The surface that this nanobody covers is made mostly of loops, with a few helical residues among them, and it mixes hydrophobic side chains with charged ones. It belongs to a peptidyl-prolyl cis-trans isomerase from Gammaproteobacteria.

The target sequence is: MPNYLKILLYFCFLVNTFHLNAKEEVKLRGESIQPDDLFPRIQLDTTAGNIIVELDRLRAPITSNNFLYYVVNGSYDGTIFHRVVKDFVVQGGGYNELFTERKSEGTIFNESGNGLKNEMFTIAMARENDPHSSMRQFYFNMSDNDNLDPGRSWGYTVFGNVTEGEDILELIANTKVHRHEELDWDDVPVRPIFLKKATLLKPEL

The starting nanobody, of 113 residues, is: DVQLVESGGGLVQPGGSLRLSCAASESIFGIYYLAWYRQGPGEQRELVAVITRNGDSAYADSVKGRFTISRDNAKNMVYLLMSNLRPEDTAVYYCNRVGYEPWGQGTQVTVSS

Predicted structure:
């Protein structure tokens, strides 16, 4: 299928069309969560094991605060990694195991010009074609994905990196995938891989 | 809510300097992240620089080394010192809390040869 038809197969665009007219301003969220911690650490307890990410709140403050908001409200708990593309990305945070979409609090401003690159074992925000359409879905880079960095056009915002559990991410990235027939989505894990719980860690000295 | 008013824009030649000011109507001490953004003609608004309550700062790659953000919590002021200005820096500049919805009128910076 050409890439244009794969864009049409993202049928959740019908849900996202309700955002086209409301995306005038970025809403602040998460600013007050551990506000003096510029590099907050998040433990991701997955079915495959635990991963720790460190966020770069100084270079990606809007994106990091938004992620923290979802973490501390338990909003990522029980979501799945619904799209896994070997040697490319591990994407999650949007759906439960029934592929029911979790509530999003709206779009955020695209911070891809922050100097952080889509290098292996970084965390970044998924989005639609509109560069300012990121909401809650995130992905891990499983390769150096230079094509996702900004250039003449907007990129995908990197906002942190994996500090522990690279081997766990590799296990997830090598999971068996299939086409989900009902949704017509490629690259769906045959057995769900859960983000069981996301926890904001207390600052270390 | 805190009102933030931008000023100090103007017309400058390439290589010139400007200092933008942002005056707050109330104390900014409780605001953890303050930033300058800009929006060029036909462009989306982009983050230029951010400063924390404690004075740590970061910059977009396009302005790093040329722009300096600073913050005076006692005077409720945020500044953007812009040096070695280029035509590409032409934009309306906005001061805001990071991700805060209401935007001020901004201040126009025009860099023209």
């Amino acid at each position: 299928m050409p890439n244009y038809l794969k864009i049409l197969l993202y049928f959740c665009f019908l849900v996202n069309t309700f955002h086209l007219n409301a995306k005038e301003e970025v809403k602040l969220r998460g600013e007050s969560i551990q506000p003096d911690d510029l590099f907050p650490r998040i433990q991701l307890d997955t079915t495959a094991g635990n991963i720790i990410v460190e966020l770069d709140r100084l270079r990606a403050p809007i994106t990091s605060n938004n992620f923290l908001y979802y973490v501390v409200n338990g909003s990522y708990d029980g979501t799945i990694f619904h799209r896994v593309v070997k040697d490319f990305v591990v994407q999650g945070g949007g759906y439960n195991e029934l592929f029911t979409e979790r509530k999003s609090e709206g779009t955020i401003f695209n911070e891809s010009g922050n100097g952080l690159k889509n290098e292996m074992f970084t965390i970044a925000m998924a989005r639609e074609n509109d560069p300012h359409s990121s909401m809650r879905q995130f992905y891990f880079n499983m390769s150096d994905n230079d094509n996702l960095d900004p250039g003449r056009s907007w990129g995908y915002t990197v906002f942190g990196n994996v500090t522990e559990g690279e081997d766990i991410l590799e296990l997830i990235a090598n999971t068996k995938v299939h086409r989900h027939e009902e949704l017509d989505w490629d690259d769906v894990p045959v057995r769900p891989i859960f983000l069981k719980k996301a926890t904001l860690l207390k600052p270390e000295l | 809510d805190v009102q933030l008013v931008e000023s100090g824009g103007g017309l400058v030649q390439p290589g010139g300097s400007l200092r933008l000011s942002c005056a707050a109507s109330e104390s900014i001490f409780g605001i953890y992240y303050l930033a300058w953004y800009r929006q060029g003609p036909g462009e989306q608004r982009e983050l230029v620089a951010v400063i924390t309550r404690n004075g740590d700062s970061a910059y977009a790659d396009s302005v790093k080394g040329r722009f300096t953000i600073s913050r005076d919590n006692a005077k409720n002021m945020v500044y953007l010192l812009m040096s070695n200005l280029r035509p590409e820096d032409t934009a309306v500049y906005y001061c805001n809390r990071v991700g805060y919805e209401p935007w001020g009128q901004g201040t126009q910076v025009t860099v023209s040869s």

All the structures and binding effects we discuss are computed, and none is measured. Residues are numbered sequentially along each chain, not by an antibody scheme. Each design is made from, and compared with, the best one so far, which we call the reference.

Threonine 52 to phenylalanine, applied to the starting binder, yields a looser predicted binder. Thr52, in CDR2, rests against the target's Leu38. With phenylalanine the complex cannot be modelled reliably, so we can only infer that the ring is too bulky for this spot.

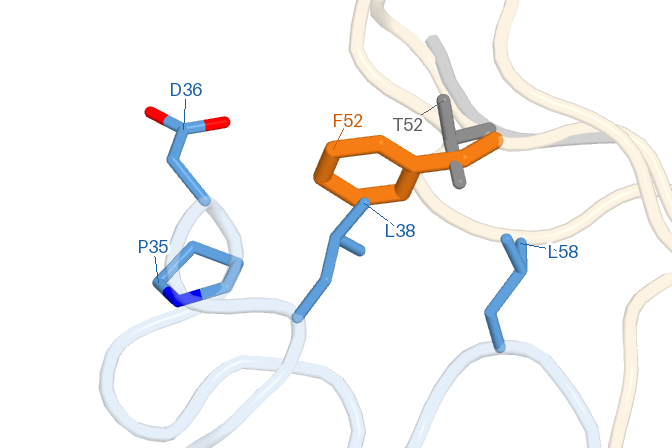
Threonine 52 to phenylalanine is overlaid on the reference pose near target Asp36 and Leu38, with the old side chain gray, the new one orange and target residues blue. Each close-up shows one of several predicted models, with close polar atoms joined by dashes; the discussion ignores those that don't recur across predictions.

Glutamate 101 to aspartate seems to diminish predicted affinity. Glu101, in CDR3, lies against the target's Glu25, and the mutant has no dependable placement. Aspartate keeps the negative charge on a shorter arm, perhaps leaving it less freedom to turn away from that acidic neighbour.

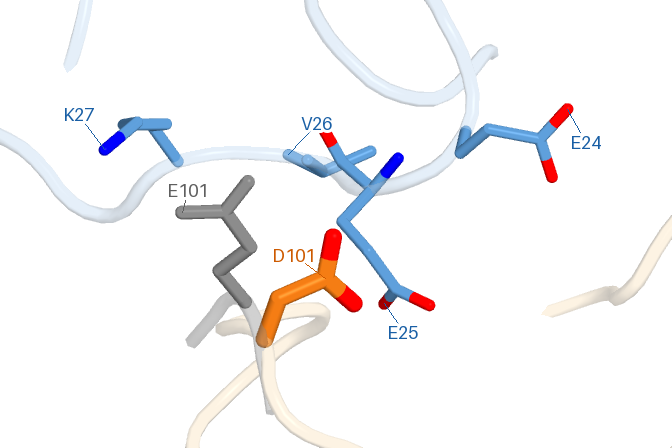
Glutamate 101 to aspartate is overlaid on the reference pose beside target Glu24, Glu25 and Lys27.

If we mutate glycine 99 to aspartate, what we see is looser modelled binding. Gly99, in CDR3, only grazes the target's Val26, Lys27, Leu28 and Ile62. The new contacts are uncertain, but a carboxylate may be unwelcome among these largely hydrophobic residues.

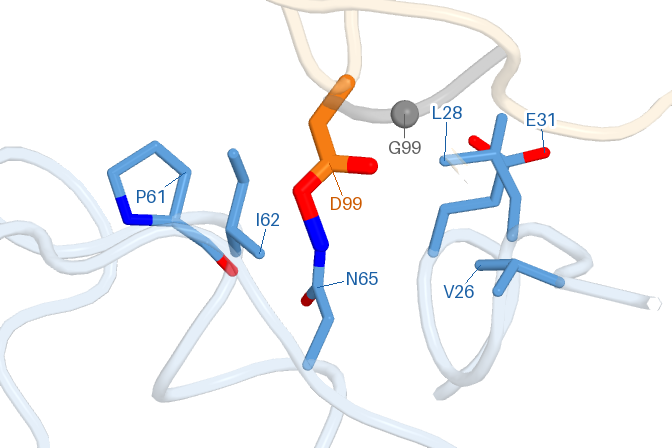
Glycine 99 to aspartate appears with target Val26, Leu28 and Ile62.

Serine 57 to alanine, in CDR2, yields a binder expected to hold the target more loosely. Ser57 makes only glancing contact with the target's Leu58, and the mutant's position is unresolved. The contacts do not explain this loss.

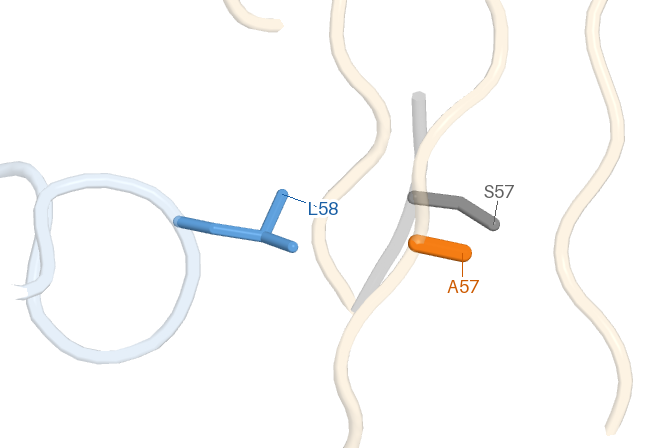
Serine 57 to alanine is shown beside target Leu58.

Alanine 58 to arginine appears to lower computed affinity. The methyl group of Ala58, in CDR2, sits against the target's Leu58. No trustworthy arrangement emerges for arginine, whose length and positive charge may be awkward near the target's Arg59. The starting nanobody is still our reference.

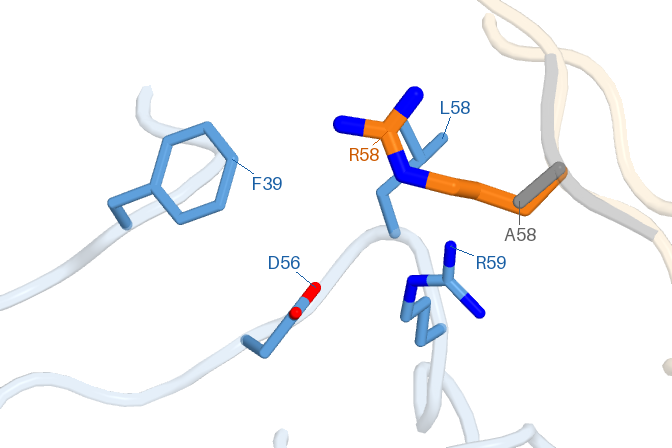
Alanine 58 to arginine is superimposed on the reference pose near target Leu58 and Arg59.

If we mutate tyrosine 33 to phenylalanine, we see tighter predicted binding. Tyr33, in CDR1, hydrogen bonds to the target's Arg57 and Pro35 backbone, and through its own backbone to target Glu31. Phe33 gives up these bonds, still lies against Glu31 and Arg57, and adds packing with target Leu38 and Pro61. Next door, binder Tyr32 loses touch with target Ser32.

A buried hydroxyl must pay for shedding its water, so a plausible reading is that this partly hydrophobic site rewards packing more than those hydrogen bonds. The Phe33 design becomes the reference.

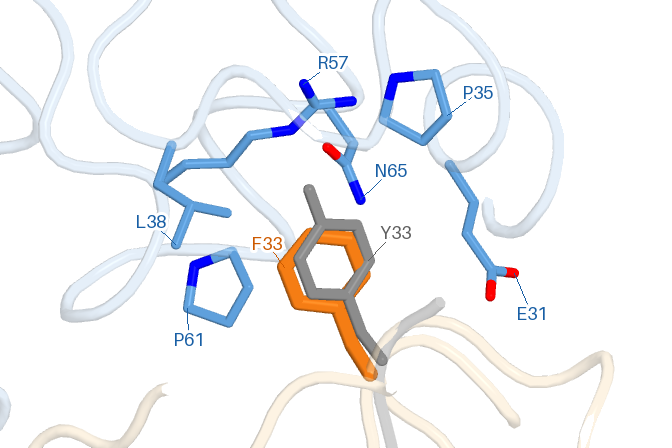
Tyrosine 33 to phenylalanine appears among target Glu31, Pro35, Leu38, Arg57 and Pro61.

Valine 50 to glycine, tyrosine 59 to histidine and tyrosine 100 to valine, applied together, yield a far looser predicted binder. In CDR2, Val50 meets target Pro61 and Tyr59 brushes target Arg59 and Asn114, while Tyr100 in CDR3 skims target Glu24. The mutant cannot be placed with confidence. Removing the valine side chain may leave a gap, but we cannot separate the three effects.

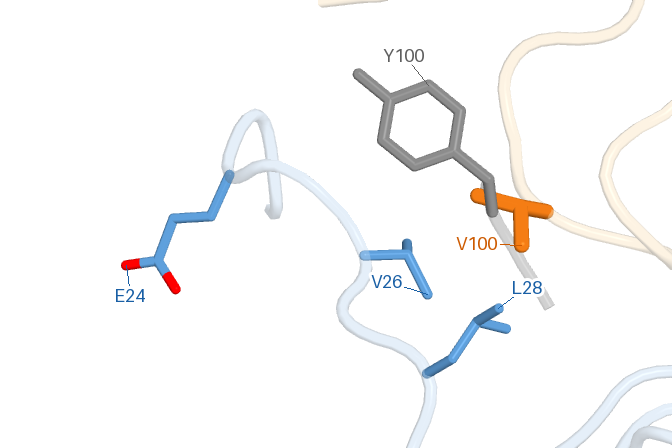
Tyrosine 100 to valine is shown with target Glu24, Val26 and Leu28.

Combining isoleucine 31 to threonine, valine 50 to phenylalanine and tyrosine 59 to proline seems to diminish modelled affinity sharply. Ile31, in CDR1, lightly touches target Glu31, and the mutant's contacts are unknown. A ring at position 50 could crowd target Pro61, and proline could distort the binder's backbone, though neither is tested alone.

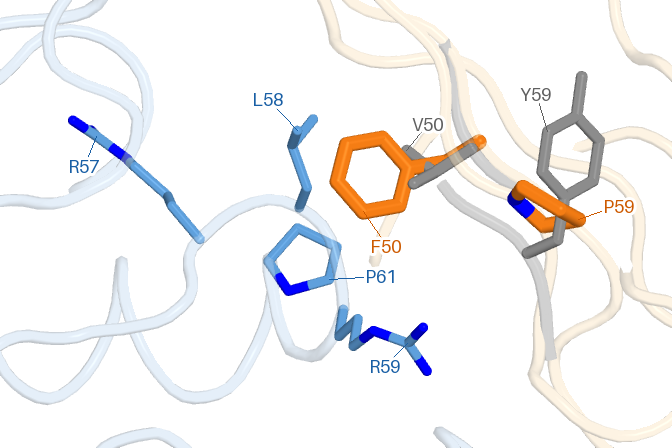
Valine 50 to phenylalanine and tyrosine 59 to proline are overlaid on the reference pose near target Leu58, Arg59 and Pro61.

If we mutate aspartate 56 to glutamate, predicted binding holds about steady. Asp56, in CDR2, contacts the target's Leu38 and Leu58. Glu56 keeps only Leu38, while binder Tyr32 regains target Ser32. These small shifts may offset each other, and the reference keeps aspartate.

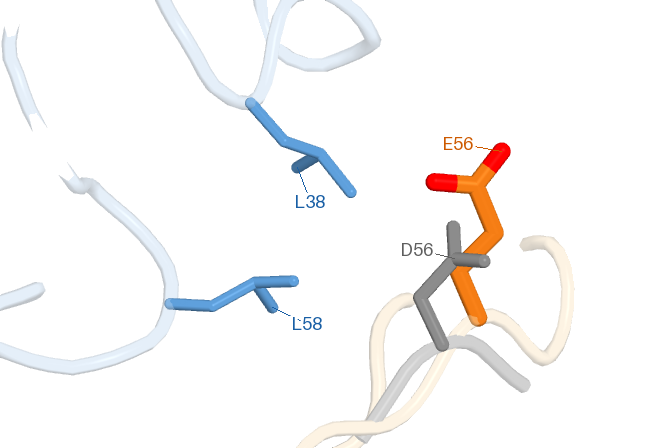
Aspartate 56 to glutamate appears beside target Leu38 and Leu58.

Tyrosine 32 to arginine, phenylalanine 33 to isoleucine and glycine 99 to proline yield a much looser binder in the prediction. Tyr32, in CDR1, lies against target Glu31 and Pro35, and its backbone hydrogen bonds to that glutamate. With no reliable mutant structure, we may suspect the loss of two adjacent interface rings, a stiffened CDR3, or both.

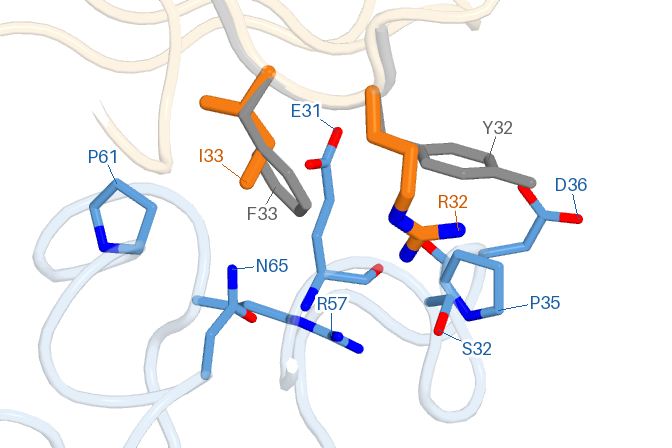
Tyrosine 32 to arginine and phenylalanine 33 to isoleucine are superimposed on the reference pose near target Glu31, Pro35 and Arg57.

Glycine 30 to serine, threonine 52 to serine and glycine 99 to proline together seem to reduce computed affinity greatly. Gly30, in CDR1, has no consistent partner, while serine at 52 removes a methyl group from a residue that meets target Leu38. How this mutant sits is unclear. Proline 99 is shared with the previous design, which makes it a suspect without proving it responsible.

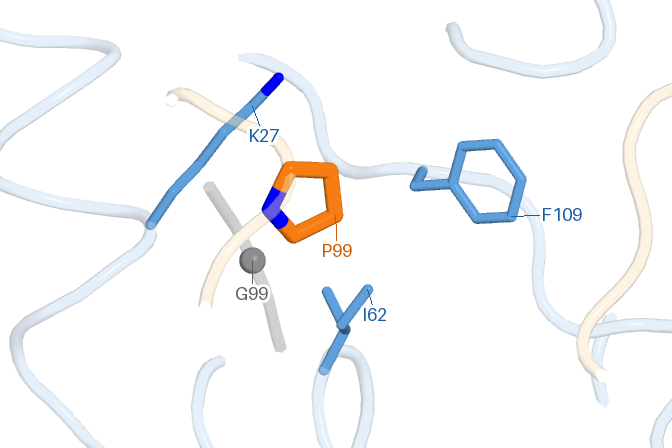
Glycine 99 to proline is shown with target Lys27, Ile62 and Phe109.

If we mutate tyrosine 32 to leucine, glycine 99 to serine and glutamate 101 to leucine, what we see is tighter modelled binding. Leu32 preserves the backbone hydrogen bond to target Glu31 and the packing with Glu31 and Pro35. Ser99 merely brushes target Leu28. Glu101 hardly reaches target Lys27 in the reference, whereas Leu101 settles against target Val26. The binder's framework Arg45 also gains a backbone hydrogen bond to target His132.

Trading a charge for a hydrophobic contact near an acidic stretch of the target is an attractive explanation, but no mutation is isolated here. All three pass into the new reference.

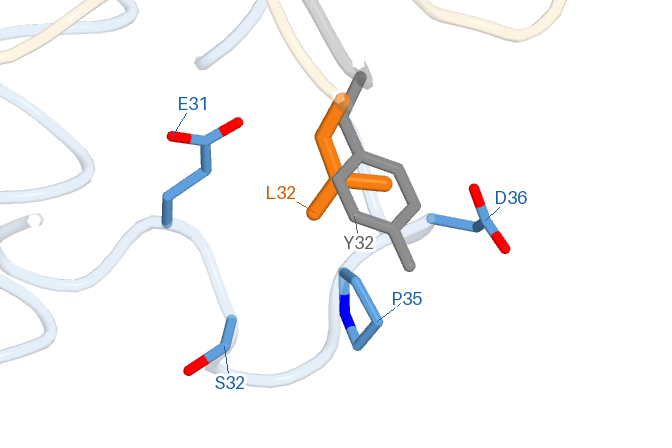
Tyrosine 32 to leucine appears with target Glu31, Ser32 and Pro35.

Leucine 32 to valine, applied to this binder, yields a tighter predicted binder. Val32 makes the same backbone hydrogen bond to target Glu31 and the same packing with Glu31 and Pro35, so the contacts do not account for the gain. A compact, beta-branched side chain may simply lose less freedom on binding. We carry Val32 forward.

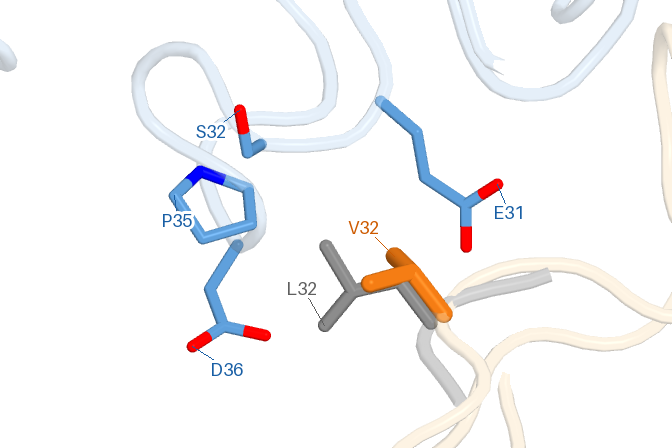
Leucine 32 to valine is shown beside target Glu31, Ser32 and Pro35.

Threonine 52 to isoleucine seems to diminish predicted affinity severely. We might expect isoleucine to suit threonine's partner, target Leu38, yet no credible complex results. Recalling phenylalanine at this position, we can infer that space is tight or that the threonine hydroxyl helps shape CDR2.

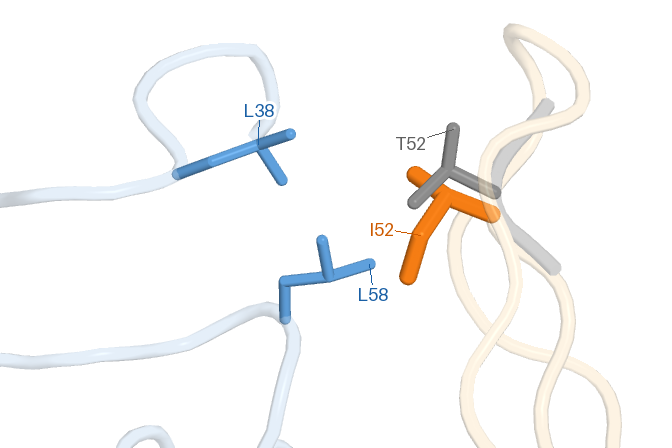
Threonine 52 to isoleucine appears with target Leu38 and Leu58.

If we mutate arginine 97 to lysine, we see far looser computed binding. Arg97, in CDR3, forms a salt bridge with target Glu31 and leans on target Leu28. Lysine retains the charge, but the mutant finds no convincing placement. The site probably needs arginine's reach and its flat guanidinium group, which can donate several hydrogen bonds.

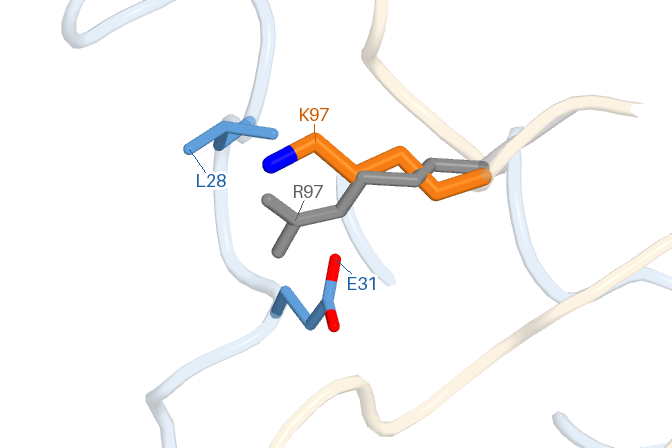
Arginine 97 to lysine is overlaid on the reference pose beside target Leu28 and Glu31.

Arginine 97 to valine yields a binder predicted to be far looser. Val97 scarcely reaches target Glu31, and both the salt bridge and the Leu28 contact disappear. The framework suffers too: binder Arg45 and Asp61 lose their backbone hydrogen bonds to target His132 and Gly113, and binder Leu47 leaves target Glu111. New packing of binder Val50 with target Leu58, and binder Tyr100 with target Arg29, does not compensate. This suggests that Arg97 helps orient the whole nanobody.

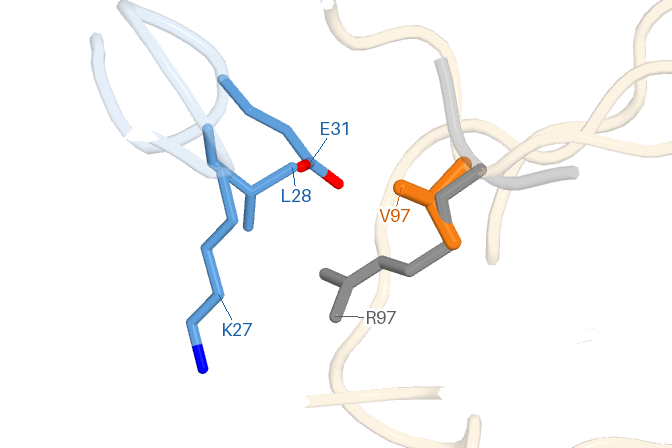
Arginine 97 to valine is shown with target Lys27, Leu28 and Glu31.

Tyrosine 100 to valine, now on its own, seems to cut modelled affinity steeply. Tyr100 only grazes target Lys27 and Leu28, while Val100 makes firmer contact with Lys27. The contacts therefore leave the loss unexplained, although the ring may support the shape of CDR3. The reference keeps tyrosine.

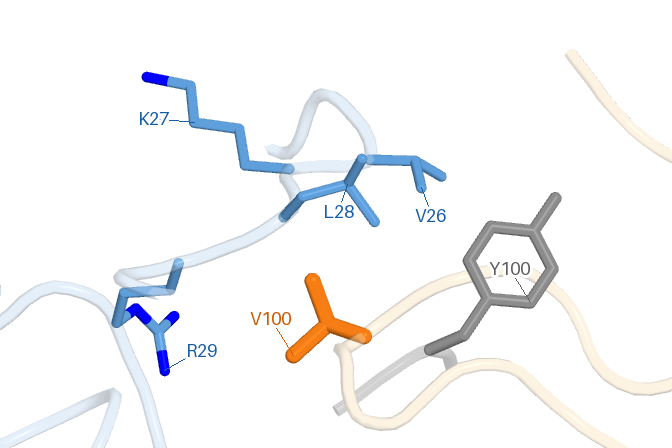
Tyrosine 100 to valine appears among target Val26, Lys27, Leu28 and Arg29.

The best design overall thus carries tyrosine 32 to valine, tyrosine 33 to phenylalanine, glycine 99 to serine and glutamate 101 to leucine. It is predicted to bind far better than the starting nanobody, with a confidently modelled interface.

Its sequence is: DVQLVESGGGLVQPGGSLRLSCAASESIFGIVFLAWYRQGPGEQRELVAVITRNGDSAYADSVKGRFTISRDNAKNMVYLLMSNLRPEDTAVYYCNRVSYLPWGQGTQVTVSS

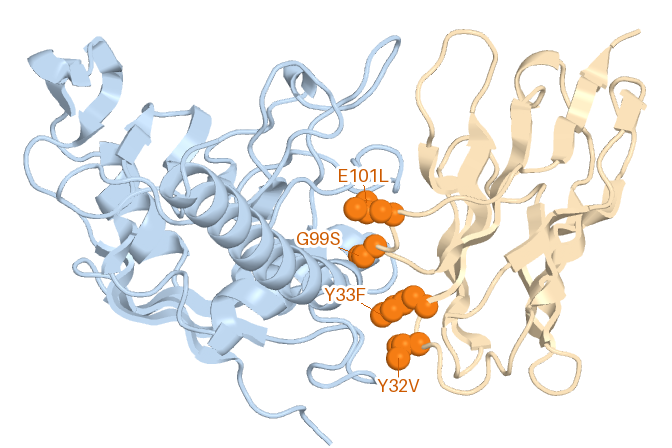
The whole final complex has the target in pale blue and the binder in pale orange, with side chains that differ from the start as orange spheres.

What does this target want from a binder? The predictions favor engaging its Glu31 from two loops, with a salt bridge from binder Arg97 and a hydrogen bond from the backbone of position 32. They favor compact valine at 32, against target Pro35, and phenylalanine at 33, against target Leu38, Arg57 and Pro61. Binder Ser99 and Leu101 are supported only as part of a combination. In CDR2 the preference is for modest side chains, with Thr52 on target Leu38 and Ala58 on target Leu58.

Other modelled contacts are untested by mutation. Binder Arg53 and Asn54 engage target Asp36, binder Val98 covers target Pro61 and Ile62, and the framework spreads across target Phe109, Glu111, His132 and Trp154.

In the binder, the predictions advise against larger hydrophobic residues at 52, alanine at 57, arginine at 58, aspartate at 99 or 101, and valine at 100. Proline at 59 or 99 and replacements of Val50 are doubtful, though seen only alongside other mutations. At position 97 they favor keeping arginine itself, since even lysine is a poor substitute.